Biochemist: What is the target, and where does the binder sit on it?

Structural biologist: It is a predicted methyltransferase, or possibly one domain of it. The binder, a nanobody, is modelled against a helix and nearby loops. Every structure and binding outcome here is computed, and none is measured.

Biochemist: The target sequence is: MAKNFFSKVYDLVARIPRGKVTTYGQIAFMLGEPRSARIVGWAMRKAPSHLPCHRVVKKSGELSPDYVFGSSDIQRALLKSEGIIFKKDGHIDMKKYLWDGR

The starting nanobody, numbered sequentially rather than by an antibody scheme, is: QLQLVESGGGLVQAGGSMRLSCAASGSISKAVMGWHRQAPGKQRELVAAILDSVTSYDDSVKGRFTISRDNTKNTVYLQMNSLKVEDTAVYYCARLDTGDEVQLYWGQGTQVTVSS

The predicted pose of the binder on its target:
């Protein structure tokens, strides 16, 4: 379960386009395991370094812990460089930037 | 192929200062550049990162270390002040490109040894 599931998480994360984001819960849902957002989080902590993990955020549009480089500040800067505009509260407008798998 | 070459490491007395350099074979202007370190028997850990004008530091080095970059020389620096024995490690330069393909590059590492 966990080993095969981690591989599925990584395959899906690799597909997140520049300028878009997704969430732990959305990944879990898309993989048929909607209650497994916490396990997605564990997978992200072990993710291969070449994956665009900075494009995975919390459901609220709040930034998540770094998995490759730095802090939320670096994650924000990366997402801004990809065209994402942050709201005044520091959250991402998920209606605009959420990637739905297509 | 892109290469990262660290220099500036060596032996330094506690309380002293040292500056590390990382020369890239290509442009760094749009990349995340960073320094990681690995002490004997420990996991490699992030020390500092920079993207454009945004910097980030591990709590253990804040106020003592400064990351900076010179895009005209394709070089990133780590100024290390008030060095402690606990800073002893191999320091690695890292580069993350995040365009359509995410690519991560590592340097060979440079040893920093802080003696009491």
């Amino acid at each position: 379960m966990a080993k095969n599931f981690f591989s599925k998480v990584y395959d899906l994360v690799a597909r997140i386009p520049r300028g878009k984001v997704t969430t732990y819960g959305q990944i879990a849902f898309m993989l048929g395991e909607p209650r497994s957002a916490r396990i997605v989080g564990w997978a992200m902590r072990k993710a291969p370094s070449h994956l665009p993990c900075h494009r995975v955020v919390k459901k609220s549009g709040e930034l998540s812990p770094d998995y490759v480089f730095g802090s939320s500040d670096i994650q924000r800067a990366l997402l801004k460089s990809e065209g994402i505009i942050f709201k005044k509260d520091g959250h991402i407008d998920m209606k605009k930037y959420l990637w739905d798998g297509r | 192929q892109l290469q990262l070459v660290e220099s500036g490491g060596g032996l330094v007395q506690a309380g002293g200062s040292m500056r590390l350099s990382c020369a890239a074979s290509g442009s760094i202007s749009k990349a995340v550049m960073g320094w990681h370190r690995q002490a004997p028997g420990k996991q490699r850990e992030l020390v500092a990162a920079i993207l454009d004008s945004v910097t980030s530091y591990d709590d253990s080095v804040k106020g003592r270390f400064t990351i900076s970059r010179d895009n005209t020389k394709n070089t990133v620096y780590l100024q290390m002040n008030s060095l402690k024995v606990e800073d002893t490690a191999v320091y690695y330069c890292a580069r993350l490109d995040t365009g359509d393909e995410v690519q991560l590059y590592w340097g060979q590492g440079t040893q920093v040894t802080v003696s009491s």

How do they meet?

Structural biologist: CDR2 lies along the target helix at D73, I74, A77 and L78. CDR3 reaches the target loop running from S49 to R55. Residues from all three CDRs and the framework touch target F69, in another loop.

Biochemist: What happens with A49->F/S56->L?

Structural biologist: Both are in CDR2. Binder A49 rests against target F69 and I74, while binder S56 touches target I74 and hydrogen-bonds to target S71. The variant ranks far lower, and its placement on the target is uncertain. Crowding or the lost hydroxyl could be responsible.

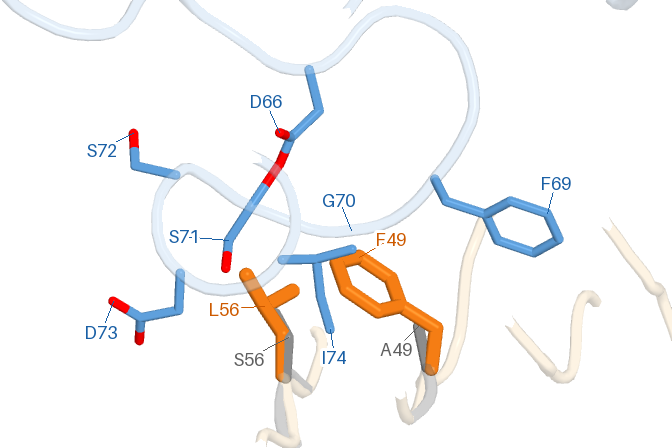
A49->F/S56->L overlaid on the earlier pose, with old side chains gray, new ones orange, and target residues including F69, S71 and I74 blue. The close-ups each come from a single predicted structure, whose polar contacts are dashed; a bond that most other predictions lack is treated as absent in the text.

Biochemist: And L96->V/T98->L, in CDR3?

Structural biologist: Binder L96 contacts target F69. Binder T98 meets target H54 and L78, and its backbone hydrogen-bonds to target R55. Predicted affinity falls, and no reliable arrangement emerges. Valine may be too short to reach the phenyl ring, though either substitution could be at fault.

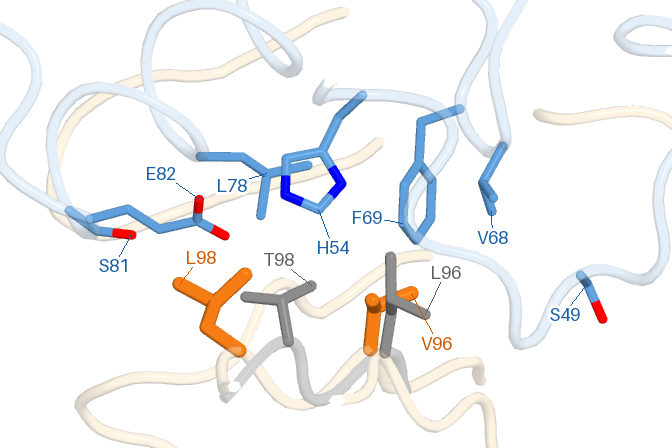
L96->V/T98->L beside target H54, F69 and L78.

Biochemist: What about L96->V/V102->Q?

Structural biologist: Besides binder L96 on target F69, this alters V102 in CDR3, which lies against target H50, L51 and P52. The pair is predicted to be strongly deleterious. The new contacts are unclear, but polar glutamine may be a poor replacement for a compact hydrophobic group beside a proline.

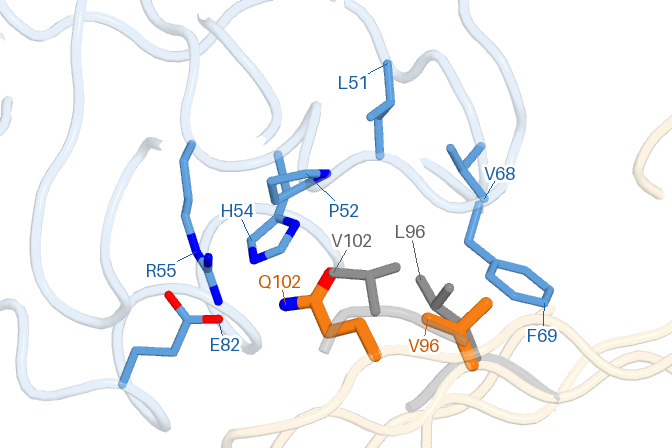
L96->V/V102->Q overlaid on the earlier pose, near target L51, P52 and F69.

Biochemist: How does L96->F/L104->Y fare?

Structural biologist: Both CDR3 leucines touch target F69, and binder L104 also meets target S49. The change is predicted to be neutral, so it is not kept. Binder F96 adds target H54 and L78, and binder Y104 adds target V68. There seems to be room for the rings, but the extra contacts bring no net gain.

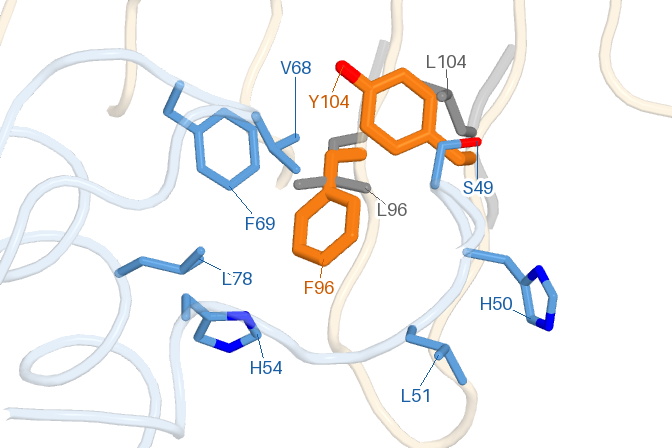
L96->F/L104->Y among target S49, H54, V68, F69 and L78.

Biochemist: What does L51->N/S56->D do in CDR2?

Structural biologist: Binder L51 covers target A77 and L78, and binder S56 contacts target S71 and I74. Predicted affinity falls sharply, leaving no trustworthy model of the complex. Asparagine probably suits that nonpolar helix surface poorly, and a partly buried aspartate could also be costly.

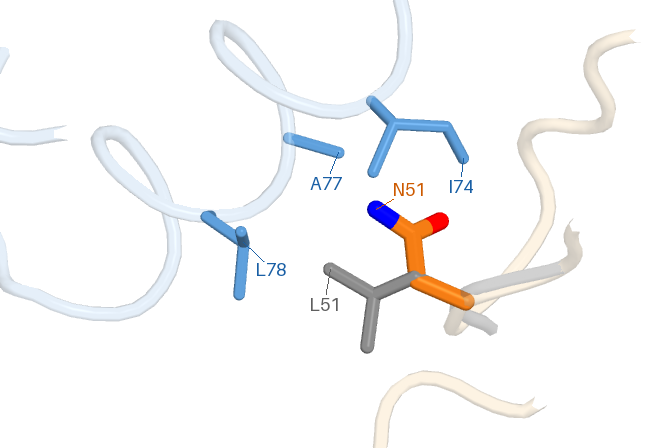
L51->N overlaid on the earlier pose, by target I74, A77 and L78.

Biochemist: And S56->G/L96->V?

Structural biologist: This removes the hydroxyl bonded to target S71 and shortens the side chain on target F69. The variant ranks lower, with its position unresolved. Every variant containing binder V96 has lost ground, which casts suspicion on it, but each carries a second substitution.

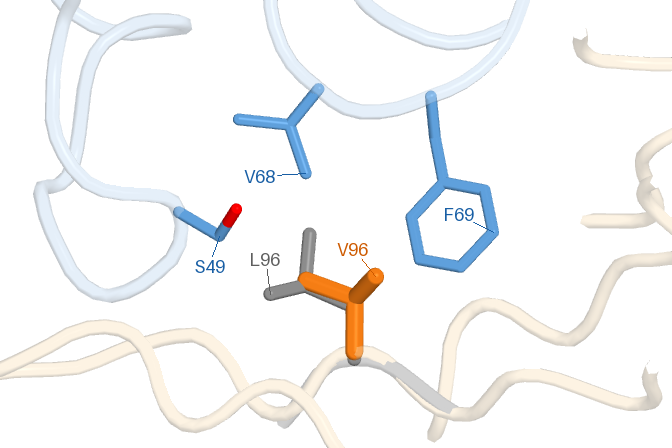
L96->V near target S49, V68 and F69.

Biochemist: What about S56->N/L96->W at the same positions?

Structural biologist: Again the serine by target S71 and I74 and the leucine on target F69 are replaced. This is predicted to be harmful, and the geometry is doubtful. Tryptophan may be too bulky, or asparagine may fail to reproduce the serine's hydrogen bond.

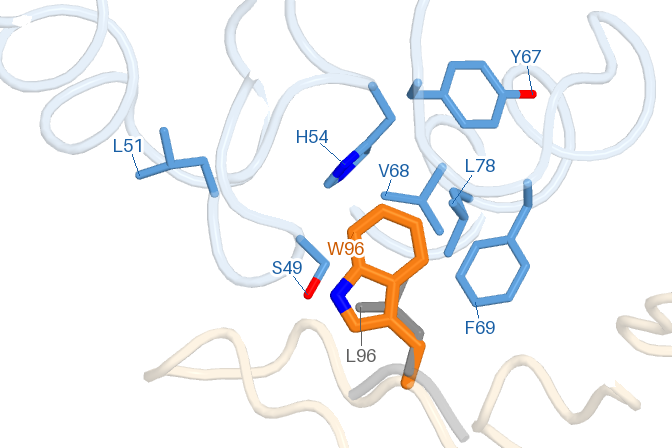
L96->W near target H54, V68, F69 and L78.

Biochemist: What comes of A49->L/I50->Y?

Structural biologist: In CDR2, binder A49 sits against target F69 and I74, whereas binder I50 only grazes target I74. Predicted affinity falls, without a dependable placement. Both large replacements for that alanine occur in lower-ranking pairs, so space there may be tight. The starting nanobody remains the best design so far.

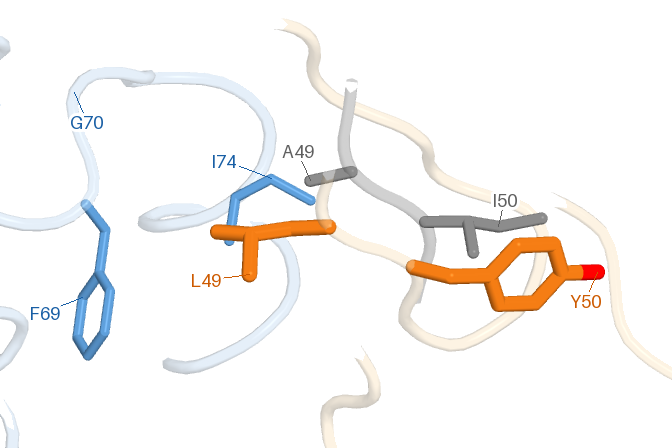
A49->L/I50->Y beside target F69, G70 and I74.

Biochemist: And L51->F/L96->F?

Structural biologist: Binder L51 lies on target A77 and L78, and binder L96 on target F69. The variant ranks higher and becomes the best design so far. Both positions keep those partners, while binder F51 adds target S81 and binder F96 adds target H50 and H54. The flat rings plausibly cover the helix and loop more fully. Since L96->F was earlier part of a neutral pair, binder F51 may matter more, but neither substitution is isolated.

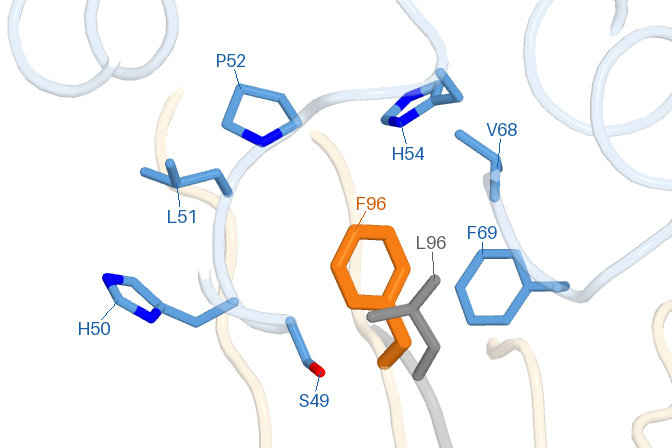
L96->F among target H50, H54 and F69.

Biochemist: From that design, what does F51->M do?

Structural biologist: It replaces the ring lying on target A77, L78 and S81. Predicted affinity falls steeply, and the nanobody has no clear placement. Methionine is hydrophobic too, so shape probably matters: its flexible, unbranched chain may fit less well than phenylalanine or the original leucine.

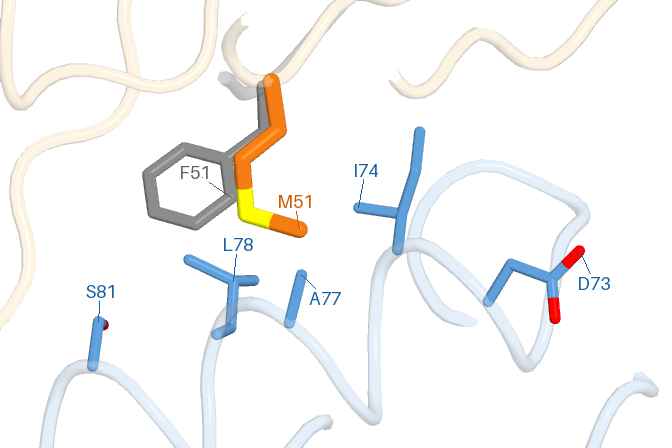
F51->M overlaid on the earlier pose, by target A77, L78 and S81.

Biochemist: What about K30->G/G34->I, in CDR1?

Structural biologist: Neither original residue contacts the target consistently. The pair is predicted to be beneficial, and both substitutions are carried forward. Binder G30 still has no steady partner, but binder I34 now meets target F69. The isoleucine likely fills a space beside that ring, although an indirect effect of removing the lysine is possible.

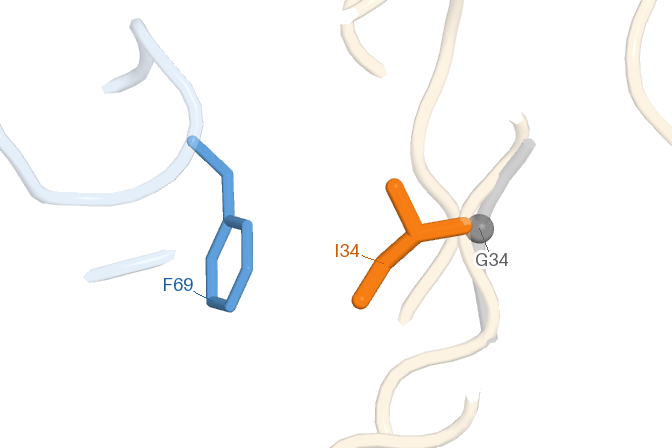
G34->I next to target F69.

Biochemist: How does F51->E/T55->N fare?

Structural biologist: Binder F51 covers target A77, L78 and S81, and binder T55, also in CDR2, just brushes target I74. The variant ranks far lower, and its contacts cannot be read reliably. Placing a charge against a largely nonpolar patch is a likely cause, though the asparagine may contribute.

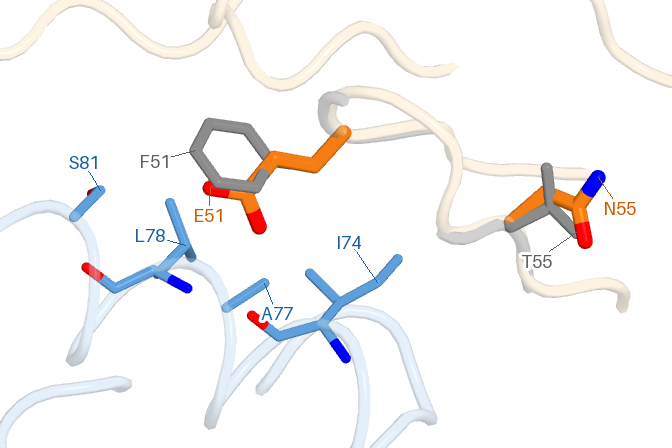
F51->E/T55->N overlaid on the earlier pose, near target I74, A77, L78 and S81.

Biochemist: And A49->S/V54->A?

Structural biologist: At this stage binder A49 touches target F69, and its CDR2 neighbour V54 touches target D73 and I74. The pair is predicted to be harmless but no improvement, so it is left behind. Binder S49 hydrogen-bonds to the backbone of target F69, and binder A54 retains both helix contacts. Small side chains appear acceptable at both positions.

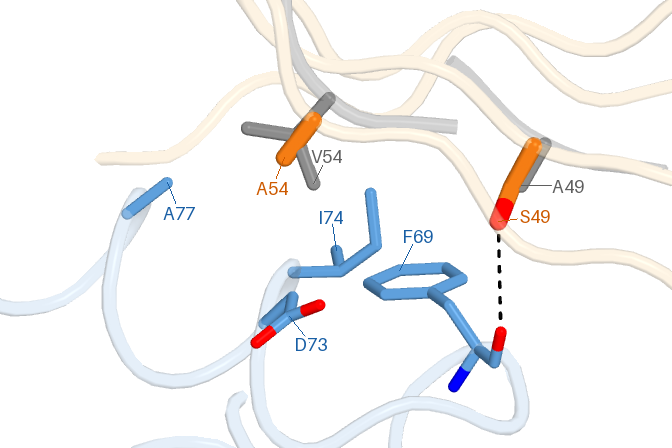
A49->S/V54->A beside target F69, D73 and I74.

Biochemist: What happens with F51->W?

Structural biologist: This enlarges the ring on target A77, L78 and S81. It is predicted to be very harmful, and no convincing complex results. Being aromatic is apparently not enough, and the indole may be too large for a spot that accepts leucine and phenylalanine.

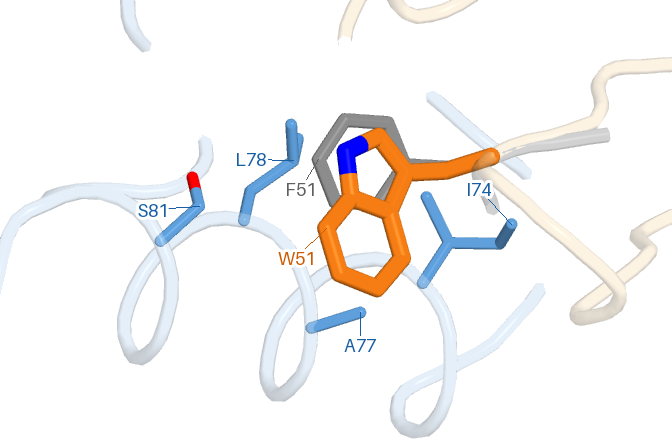
F51->W by target I74, A77, L78 and S81.

Biochemist: What about T98->V?

Structural biologist: In the best design so far, binder T98 only skims target R18, H54, R55, L78 and E82. Predicted affinity rises, and the substitution is kept. Binder V98 settles against target L78. Swapping a hydroxyl for a methyl preserves the branched shape and probably suits that leucine better. The earlier pair containing T98->L ranked lower, so the benefit may not extend to larger hydrophobic residues.

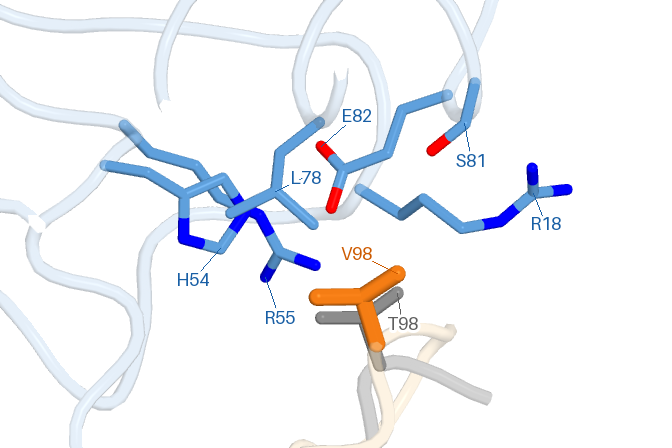
T98->V among target R18, H54, R55, L78 and E82.

Biochemist: And I34->G?

Structural biologist: That takes the isoleucine off target F69 and restores the original glycine. The variant ranks far lower, so isoleucine stays. Binder G34 hardly reaches the ring, and binder S56 loses the hydrogen bond it now makes to the backbone of target F69. This isolates the isoleucine's contribution and suggests that its packing also steadies the neighbouring CDR2 contact.

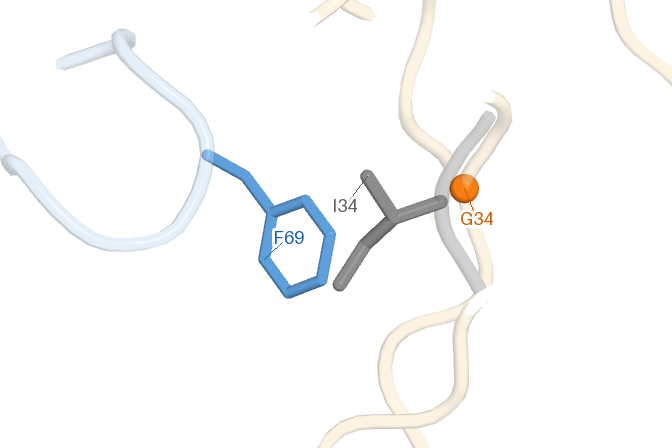
I34->G next to target F69.

Biochemist: What does V102->P/L104->I do?

Structural biologist: Binder V102 rests on target P52, and binder L104 on target S49 and H50. Predicted affinity falls. The new residues keep the same partners, and binder S56 gains a contact with target I74, so the contacts do not explain the loss.

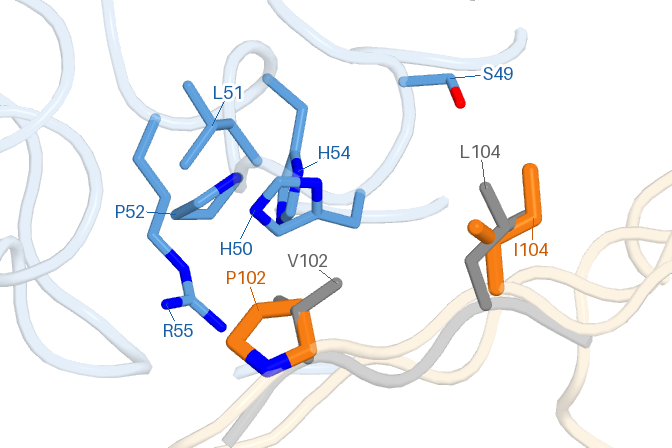
V102->P/L104->I along target S49, H50 and P52.

Biochemist: Which design is best overall?

Structural biologist: The one carrying K30->G/G34->I/L51->F/L96->F/T98->V. It ranks far higher than the start, with moderate confidence in its predicted interface.

Its sequence is: QLQLVESGGGLVQAGGSMRLSCAASGSISGAVMIWHRQAPGKQRELVAAIFDSVTSYDDSVKGRFTISRDNTKNTVYLQMNSLKVEDTAVYYCARFDVGDEVQLYWGQGTQVTVSS

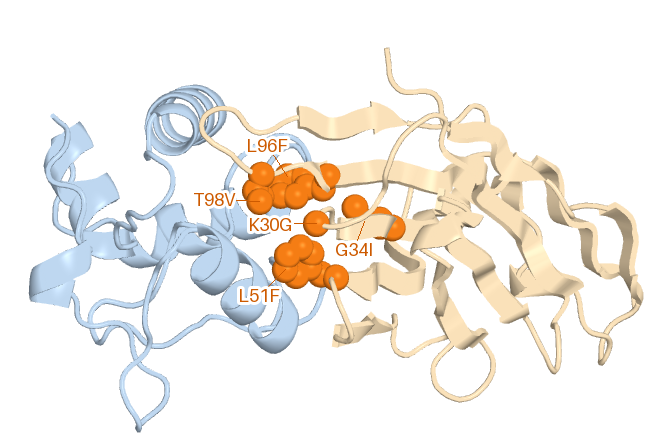
The final complex, with the target pale blue, the binder pale orange and side chains that differ from the start as orange spheres.

Biochemist: So what does this target want from a binder?

Structural biologist: The predictions favor closely fitted hydrophobic packing. Target F69 is the centre, surrounded by binder V32, I34, L46 and F96, with the clearest evidence for the isoleucine. On the helix, they favor phenylalanine at binder position 51, over target A77, L78 and S81, and valine at binder position 98, against target L78. Binder S56 supplies a hydrogen bond to the target backbone, while binder V102 and L104 cover target P52, S49 and H50. Binder positions 49 and 54 tolerate small residues.

The predictions argue most directly against methionine or tryptophan at binder position 51 and glycine at 34. With less certainty, because those substitutions come in pairs, they also disfavor polar or charged residues at binder positions 51 and 102, bulk at 49, valine or tryptophan at 96, and replacing the serine at 56.